# Varying a minibinder against a DUF1697 protein

The starting design was a 94-residue minibinder modelled against a DUF1697 domain-containing protein from Kordiimonadales.

Target sequence: MTVWIALFRGINVGGNNIVPMKELRTLLEGIGFSGVQTYIQSGNAVFSSSETSAEKIRTLILKSVEEKFGFTTKIMMLQRDELEAAVSANPFPEGEADPKMLHLFFLGARPENTDLAVFDQWKKDSESIALIGDVFYLHAREGIGRSKTAERAERLLAVSATARNWRSSCKILELAQSV

Starting binder sequence: SEDEIEELFKAGQALRKKANEKGLDSEEQKNLTIEYNGKTYSFDKVMKKLKKLVKQFDKLFKDEYKDIDEELFAEVAIETYKRKHKEEGVKVEL

In silico complex, binder last:
Amino acid sequence: MTVWIALFRGINVGGNNIVPMKELRTLLEGIGFSGVQTYIQSGNAVFSSSETSAEKIRTLILKSVEEKFGFTTKIMMLQRDELEAAVSANPFPEGEADPKMLHLFFLGARPENTDLAVFDQWKKDSESIALIGDVFYLHAREGIGRSKTAERAERLLAVSATARNWRSSCKILELAQSV
Amino acid sequence: SEDEIEELFKAGQALRKKANEKGLDSEEQKNLTIEYNGKTYSFDKVMKKLKKLVKQFDKLFKDEYKDIDEELFAEVAIETYKRKHKEEGVKVEL
């Protein structure tokens, strides 16, 4: 059995792609996943399965979501060990004290360009960034809402990126560890 | 106004949070209400307004915000609107 984490993108955003978490949990249980738990309306699901292919799981979920809700979404798949490693590797421990200002961007593929100097045009002096493995870390001391770094991350890294703040990342890991 | 936009996003977040806490399905949540800043907000009405608002943001701010987490989207969208409203007189309809 493998513990999986599915991070949804673009559900429950501004009145669009509405998915009640109860119905999402029922959908995932209906596929055959065990120990299904969700965290907040942005769609952070944790479950176990004997399936070892992230792509097969992602495809099953996307198909079921489209059949039930009538829209297409994007899902970042992680294993529990991957999330645990990402949390442990946090290069900005000072950002943990204000966890809404620290974001982890989980990348869908290894970026070809790992030179973060491409962010120099956009990054404020108050922001700290790092790329460790397939996770881009942003500590935005003035908040993410004004951050052109956050706005441009996916484009500048040229890979898909799914962001969660530190508080959410830790809560999702906690749920994954309880499965 | 900026305050009304921010209040709408916050009311929407609170409604979704309460629907999740109560374990409501799609039909049950339509008429869910909360009180926020002395006003009564219903799930169905707030989601319709947010959908209309986000459509206007897509026109004003291009598409680059809509494929991110809802929490991040709301923060970025609100701050971007505040800046453009102050600098360029940009307005949206609620």
């Amino acid at each position: 059995m493998t513990v999986w984490i599915a991070l949804f993108r673009g559900i429950n955003v501004g009145g669009n792609n509405i998915v009640p978490m109860k119905e999402l949990r029922t959908l995932l249980e209906g596929i055959g996943f065990s120990g299904v738990q969700t965290y907040i309306q942005s769609g952070n699901a944790v479950f176990s399965s004997s399936e070892t292919s992230a792509e097969k799981i992602r495809t099953l979920i996307l198909k079921s979501v489209e059949e039930k809700f009538g829209f297409t979404t994007k899902i970042m798949m992680l294993q529990r060990d991957e999330l645990e490693a990402a949390v442990s590797a946090n290069p900005f421990p000072e950002g943990e004290a204000d966890p809404k200002m620290l974001h982890l961007f989980f990348l869908g593929a290894r970026p070809e360009n790992t030179d973060l100097a491409v962010f120099d045009q956009w990054k404020k002096d108050s922001e700290s960034i790092a790329l460790i493995g397939d996770v881009f870390y942003l500590h935005a001391r003035e908040g993410i809402g004004r951050s052109k770094t956050a706005e441009r991350a996916e484009r500048l890294l040229a890979v898909s990126a799914t962001a969660r703040n530190w508080r959410s990342s830790c809560k999702i890991l906690e749920l994954a560890q309880s499965v | 106004s900026e305050d009304e936009i921010e209040e709408l996003f916050k009311a929407g977040q609170a409604l979704r949070k309460k629907a999740n806490e109560k374990g409501l399905d799609s039909e049950e949540q339509k008429n869910l209400t909360i009180e926020y800043n002395g006003k009564t907000y219903s799930f169905d009405k707030v989601m319709k307004k947010l959908k209309k608002l986000v459509k206007q943001f897509d026109k004003l701010f291009k598409d680059e915000y809509k494929d991110i987490d809802e929490e991040l989207f709301a923060e970025v969208a609100i701050e971007t609107y505040k800046r453009k409203h102050k600098e360029e007189g940009v307005k949206v309809e609620l």

The binder's first three helices gathered around the target's stretch from Asn12 to Glu23, with helix 3 lying along the loop containing target Gly14 and Gly15. Binder helix 4 reached another target loop, at Ile144, Gly145 and Arg146. Between helices 3 and 4 ran an acidic binder loop, whose Asp67 and Asp69 formed salt bridges with target Lys74 and Arg164, respectively.

Every structure here was computed, and every statement about binding is a prediction from a modelled interface, not a measurement. Each variant was built on and compared with the best design so far, called the incumbent.

## Glu71Tyr

Glu71Tyr brought a large predicted loss. In binder helix 4, Glu71 had only grazed target Asn165 and Ser168, and the tyrosine variant could not be placed reliably. The bulkier ring or the missing charge may have mattered, but such light contacts did not explain the size of the loss.

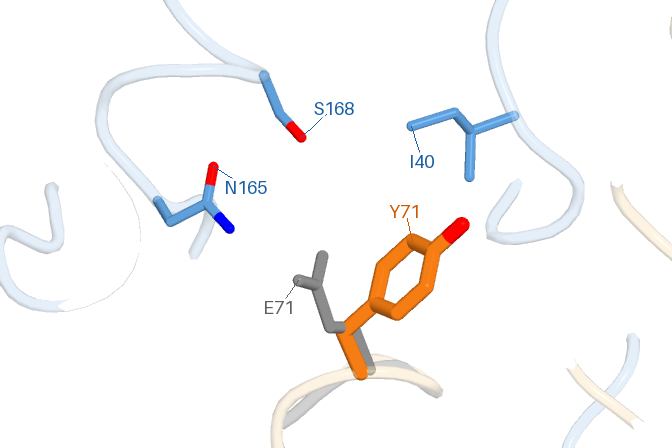
Binder change Glu71Tyr, with the old side chain in gray, the new one in orange, and target Ile40, Asn165 and Ser168 in blue. Dashes in these pictures mark polar contacts in a single prediction; a bond that most other predictions lack is treated as absent in the text.

## Gln13Asn, Asp69Phe and Glu79Tyr

With Gln13Asn, Asp69Phe and Glu79Tyr, computed binding went down sharply. Binder Gln13 had scarcely reached target Gln41, but both acids had been well engaged. Asp69 had hydrogen-bonded to target Ser42 and paired with target Arg164, while Glu79 had paired with target Arg146. Uncharged aromatic rings cannot make those salt bridges, a plausible cause, although no dependable pose emerged and no change was isolated.

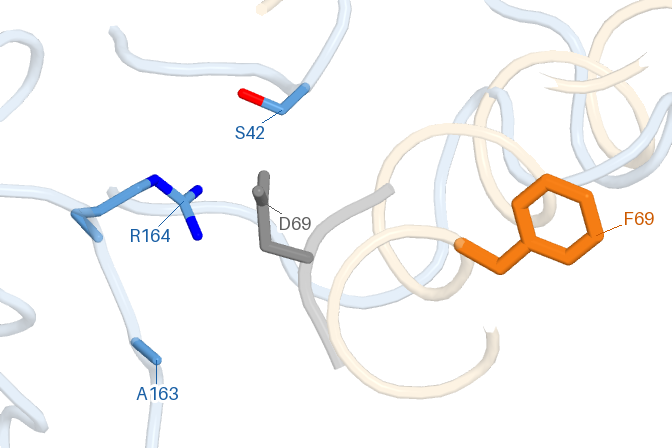
Asp69Phe beside target Ser42, Ala163 and Arg164, with the variant laid onto the earlier design's pose.

## Gln13Asp, Asn20Leu and Lys51Leu

The variant carrying Gln13Asp, Asn20Leu and Lys51Leu was predicted to bind far worse. In binder helix 1, Gln13 had been peripheral and Asn20 had rested against target Met21. In helix 3, Lys51 had lain along target Gly15 and Asn16 and shared a backbone hydrogen bond with target Gly14. Leucine has the same backbone groups, but the variant's placement was too uncertain to show whether that bond survived or which change was costly.

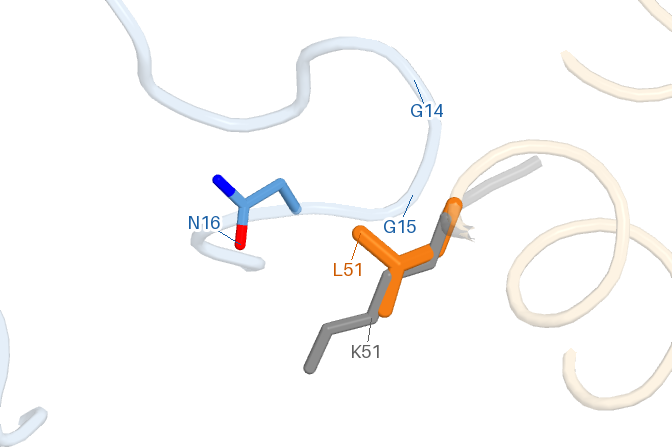
Lys51Leu next to target Gly14, Gly15 and Asn16.

## Asp67Pro, Asp69Glu and Glu75Arg

Together, Asp67Pro, Asp69Glu and Glu75Arg were expected to hurt greatly. The binder's aspartates had paired with target Lys74 and Arg164, and its Glu75 had leaned on target Ile144 and Gly145. Proline restricts the backbone, glutamate lengthens an acid's reach, and arginine reverses a charge. Any of these might have disturbed the fit, and there was no trustworthy pose to distinguish them. The starting design remained the incumbent.

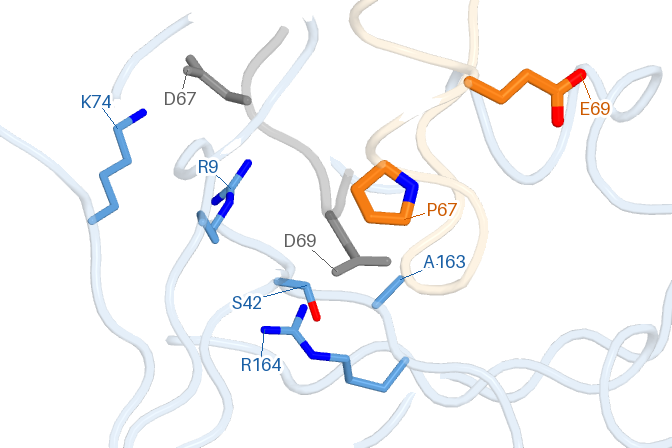
Asp69Glu and Asp67Pro near target Arg9, Ser42, Lys74 and Arg164, with the variant overlaid on the earlier design's pose.

## Gly23Asp

Gly23Asp gave a predicted gain. The glycine, in a binder loop, had only brushed target Lys22. Aspartate settled against that lysine and formed a salt bridge with target Arg25. The likely reason for the gain was charge complementarity, since a position without a side chain now offered an acid to a basic patch. This variant became the incumbent.

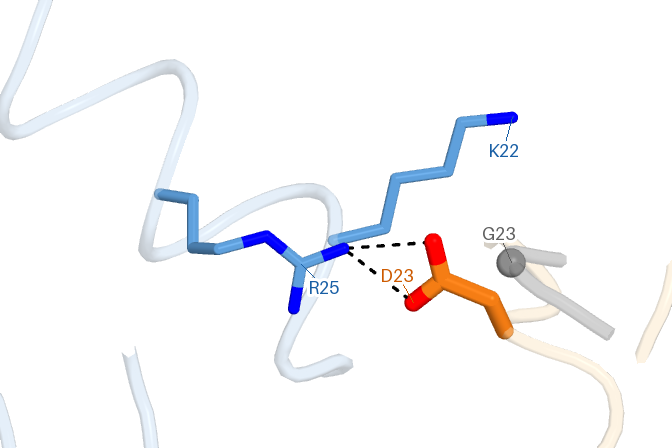
Gly23Asp with target Lys22 and Arg25.

## Phe73Thr and Val76Thr

Computed binding went down with Phe73Thr and Val76Thr, both in binder helix 4. Position 73 still touched target Val13, and position 76 still skimmed target Gly145. Elsewhere, binder Asp67 lost its salt bridge to target Lys74, and binder Glu70 left target Asn12. Threonine offers valine much less nonpolar surface than phenylalanine does, which may have contributed, but the changes were not tested separately.

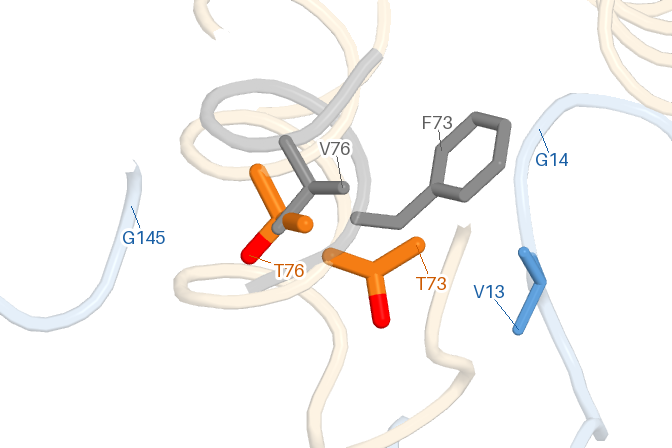
Phe73Thr and Val76Thr with target Val13, Gly14 and Gly145.

## Ile68Phe

Ile68Phe left computed binding essentially unchanged. Like isoleucine, phenylalanine at this binder loop position made only glancing contact with target Gly10 and Val13, although neighbouring Asp67 gained a salt bridge to target Arg9. The larger side chain apparently found little to cover in this arrangement, and it was not carried forward.

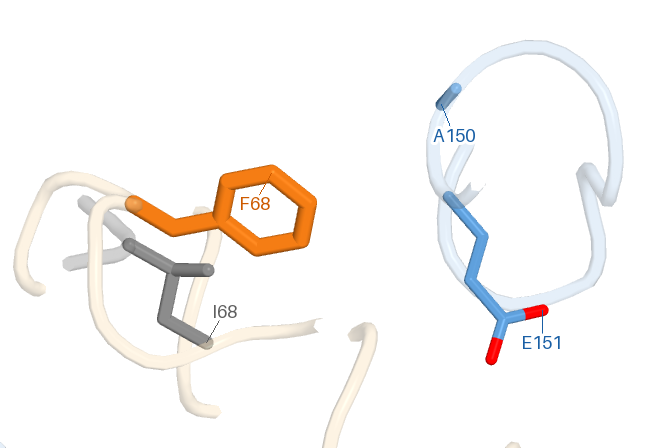
Ile68Phe shown with target Ala150 and Glu151.

## Asn20Ala

Asn20Ala was expected to hurt. Asparagine in binder helix 1 had rested on target Met21, whereas alanine made only faint contact with target Gln41. A lone methyl group was probably too short to fill this part of the interface, and the incumbent kept Asn20.

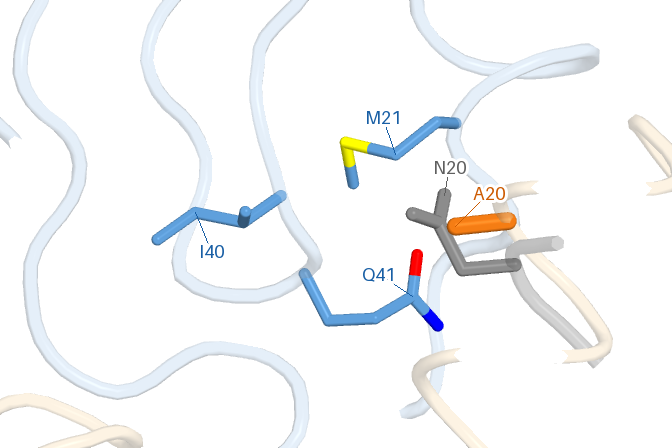
Asn20Ala near target Met21, Ile40 and Gln41.

## Lys51Arg and Glu70Tyr

Pairing Lys51Arg with Glu70Tyr produced a predicted loss. Binder position 51 exchanged its backbone hydrogen bond with target Gly14 for a bond to the backbone of target Gly15. In binder helix 4, Glu70 had touched target Asn12 and Ser42, while tyrosine met target Val13, Gln41 and Ser42. Binder Asp67 also switched its salt bridge from target Lys74 to Arg9 and approached the like charge of target Glu154. The new contacts apparently did not repay those disturbed, and neither change was kept.

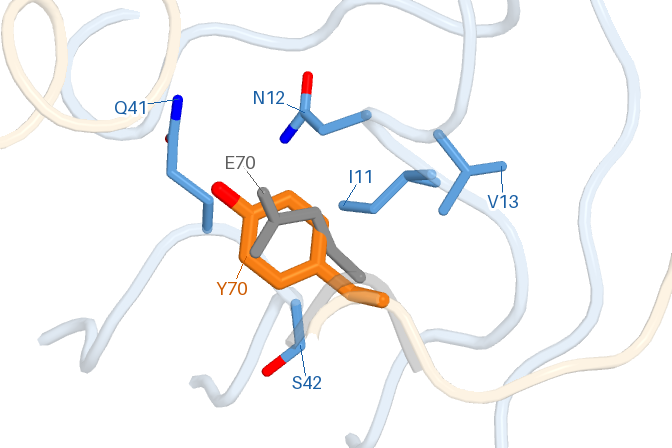
Glu70Tyr among target Asn12, Val13, Gln41 and Ser42.

## Ser1Gly, Asp67Lys and Ile68Phe

Computed binding went up with Ser1Gly, Asp67Lys and Ile68Phe. Binder position 1 had no lasting target contact before or after, but the loop found new partners. Where Asp67 had engaged target Arg9 and Lys74, Lys67 lay against target Phe105, Glu154 and Ala161 and hydrogen-bonded to the target backbone at Ala150, Glu151 and Ala163. Binder Phe68 now nestled against target Ile144, Ala150 and Ala163.

Because Ile68Phe alone had been neutral, the ring was not sufficient. One reading is that lysine suited the neighbourhood of target Glu151 and Glu154 and let the loop settle where the ring could be useful. All three changes passed into the new incumbent.

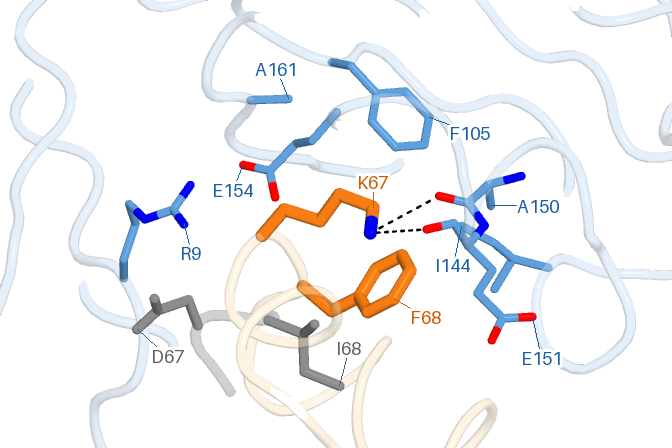
Asp67Lys and Ile68Phe near target Phe105, Ile144, Ala150, Glu151 and Glu154, with the old binder laid onto the new pose.

## Glu75Leu

The Glu75Leu variant was predicted to bind much worse. Glu75, in binder helix 4, had lain against target Ile144 and Gly145 and hydrogen-bonded to the latter's backbone. Leucine might seem a natural partner for isoleucine, but its side chain cannot make that bond. The site may therefore need a polar group, though the variant gave no reliable pose to confirm this.

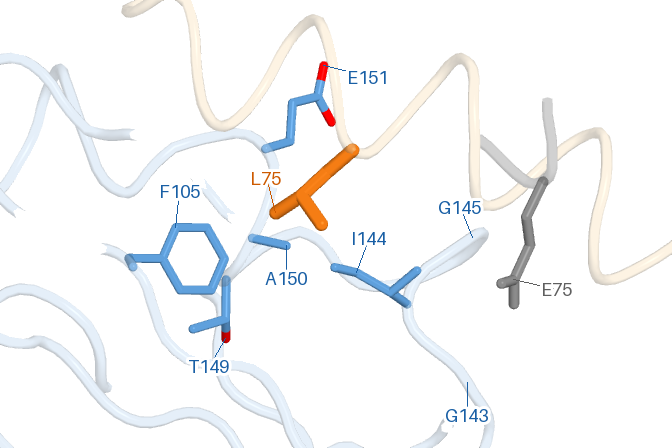
Glu75Leu near target Gly143, Ile144 and Gly145, with the variant placed on the earlier design's pose.

## Leu72Thr and Val76Gln

Leu72Thr and Val76Gln were together expected to help. In binder helix 4, Leu72 had touched target Ala163 and Arg164, and Val76 had touched target Ile144. Now Thr72 took over that isoleucine and Gln76 met target Gly145. Binder Lys67 left target Phe105 and Glu154 and gained a backbone hydrogen bond with target Gly10. Binder Lys66 paired with target Glu154, despite nearing the positive target Arg9.

The more polar side chains may have let helix and loop seat better, but neither change could be credited alone. Both entered the incumbent.

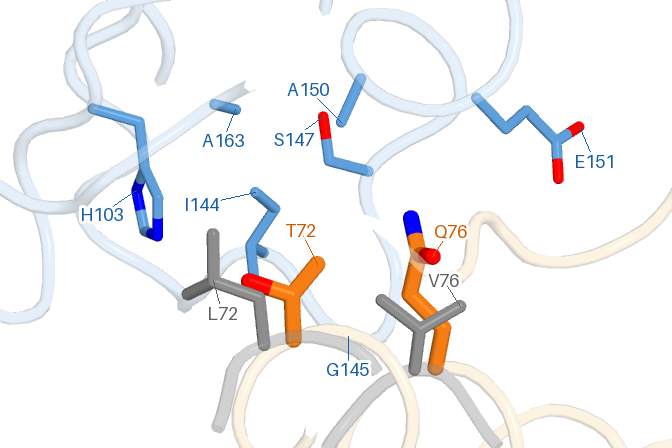
Leu72Thr and Val76Gln with target His103, Ile144, Gly145 and Ala163.

## Lys67Tyr and Gln76Glu

A large predicted loss followed Lys67Tyr and Gln76Glu. Binder Lys67 had bonded to the backbone of target Gly10 and touched target Val13, whereas tyrosine lay on target Glu154. Binder position 76 moved from target Gly145 to Ile144, which binder Thr72 no longer reached. Binder Phe68 also lost target Glu154 and Ala161, suggesting that the pair unsettled its neighbours.

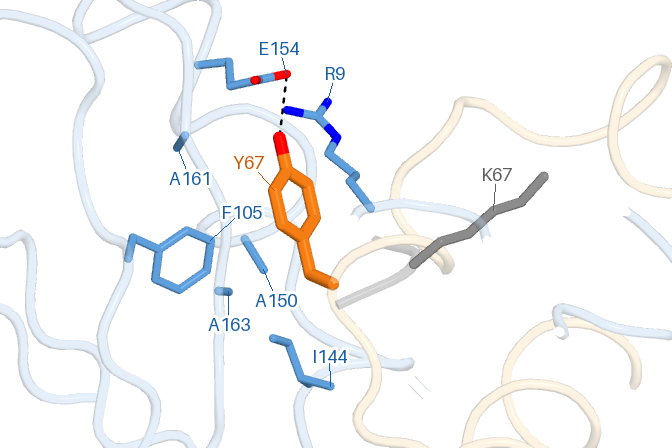
Lys67Tyr near target Arg9, Phe105, Glu154 and Ala161, with the old binder overlaid on the new pose.

## Lys51Thr and Glu64Arg

Lys51Thr with Glu64Arg sent computed binding far down. In the binder loop, Arg64 replaced a like-charge encounter with a salt bridge to target Glu151. However, binder Thr51 bonded to the backbone of target Gly15 in place of Gly14, binder Lys66 lost its salt bridge to target Glu154, and binder Lys67 lost its backbone bond to target Gly10 while gaining other partners. Either change could have been responsible, and an attractive new charge pair did not ensure a predicted gain.

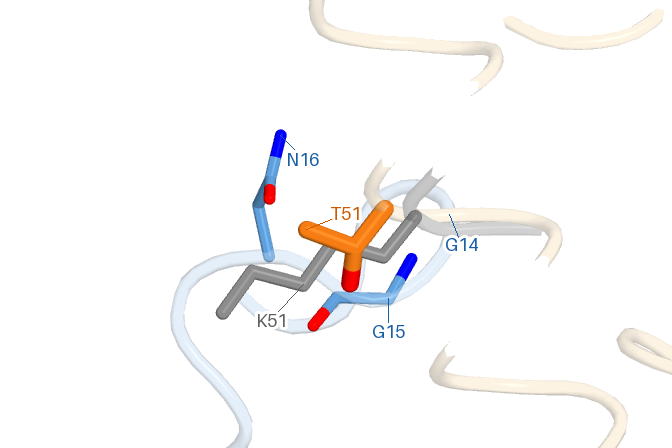
Lys51Thr alongside target Gly14, Gly15 and Asn16.

## Arg16Tyr

With Arg16Tyr, predicted binding stayed about level. Arginine in binder helix 1 had touched target Asn12 and hydrogen-bonded to its backbone. Tyrosine gave up the bond but covered target Asn12 and Gln41, and binder Phe43 regained target Ile18. Added packing may have offset the lost bond. The incumbent retained Arg16.

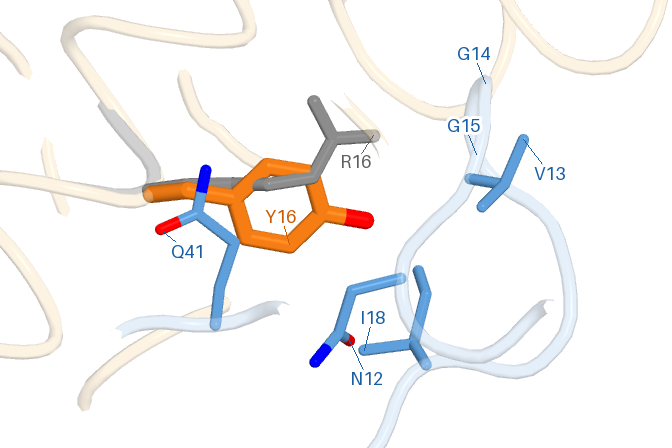
Arg16Tyr with target Asn12, Val13, Ile18 and Gln41.

## Glu75Arg

Glu75Arg was expected to hurt severely. Binder Glu75 had rested on target Ile144, but arginine found no stable partner, and binder Gln76 came away from target Gly145. Since leucine had also fared badly here, the position seemed to favor something specific to glutamate, perhaps its negative charge near the loop bearing target Arg146.

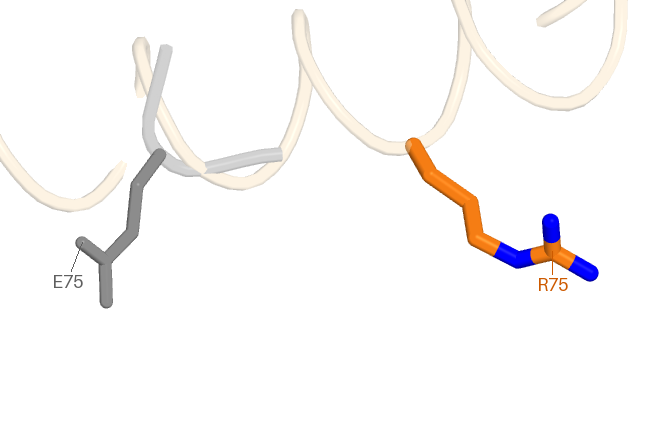
Glu75Arg with the old binder laid onto the new pose and no target residue close enough to draw.

## Leu50Thr and Glu79Gln

The variant combining Leu50Thr and Glu79Gln was predicted to bind worse. Binder position 50 kept target Gly14 and added Gly15, while binder position 79 stayed against target Gly145 and Arg146. Farther away, the binder loop rearranged, losing its salt bridge to target Glu154 and its backbone bond to target Gly10. Less nonpolar surface at position 50 or the loss of charge beside the arginine could have mattered, but the direct contacts did not settle it.

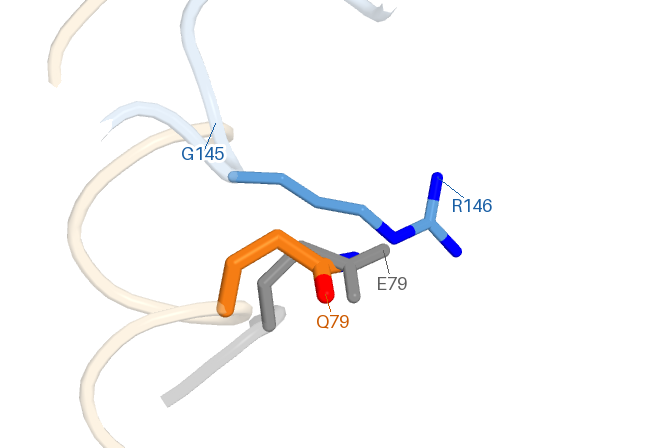
Glu79Gln beside target Gly145 and Arg146.

## Phe68Gln

Phe68Gln lowered computed binding. From the binder loop, phenylalanine had contacted target Arg9, Phe105, Glu154 and the strand from Ala161 to Ala163. Glutamine hydrogen-bonded to the target backbone at Gly10, Ala161 and Ala163, but no longer pressed against target Phe105, Glu154 or Ala161. This single change suggested that, once the loop sat here, the ring's broad packing was worth more than the new hydrogen bonds. Phe68 stayed.

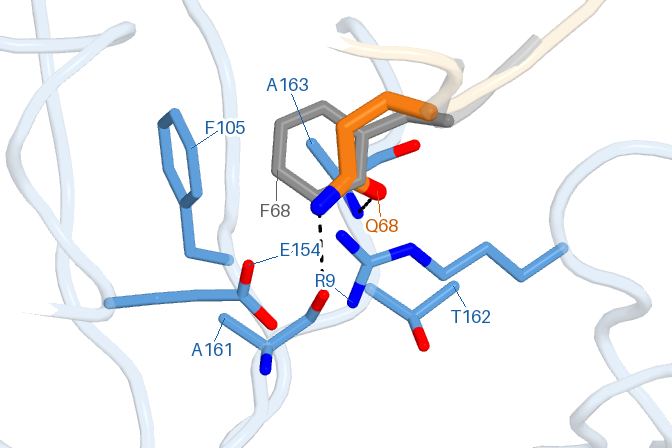
Phe68Gln among target Arg9, Phe105, Glu154, Ala161, Thr162 and Ala163.

## The resulting design

The best design overall carried Ser1Gly, Gly23Asp, Asp67Lys, Ile68Phe, Leu72Thr and Val76Gln. It was predicted to bind far better than the start, and its interface was modelled with confidence.

Final binder sequence: GEDEIEELFKAGQALRKKANEKDLDSEEQKNLTIEYNGKTYSFDKVMKKLKKLVKQFDKLFKDEYKKFDEETFAEQAIETYKRKHKEEGVKVEL

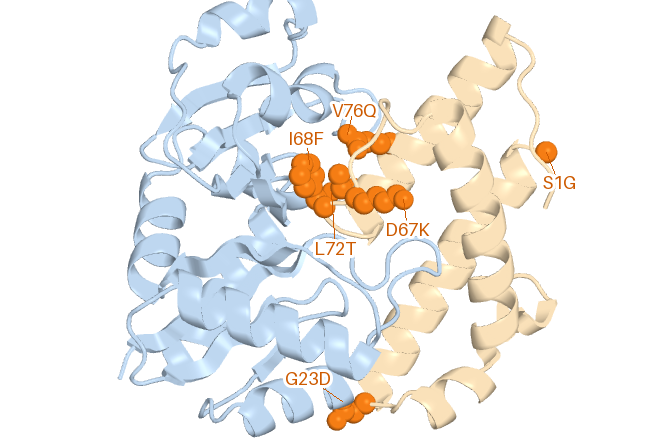
The whole final complex, with the target in pale blue, the binder in pale orange, and side chains that differ from the start as orange spheres.

## What this target wants from a binder

The predictions favored an acid at binder position 23, facing target Lys22 and Arg25. They also favored lysine at binder position 67 together with an aromatic ring at 68, covering target Phe105 and the strand around Ala163. The ring's value depended on its neighbours, as it made little difference in the original loop.

Along target Ile144 to Arg146, the favored binder helix kept Glu75 and carried the polar pair Thr72 and Gln76. Binder Asn20 was preferred to alanine, while position 16 accepted arginine or tyrosine. Support for binder Leu50 and Lys51 on the target's glycine loop, and for binder Phe73 and Glu79, was less direct because they were only changed in combinations.

On the binder, the predictions argued against leucine or arginine at 75, tyrosine at 71, and trading the seated ring at 68 for glutamine. They also discouraged adding a salt bridge or hydrogen bond at the expense of the existing fit of binder residues 66 to 68.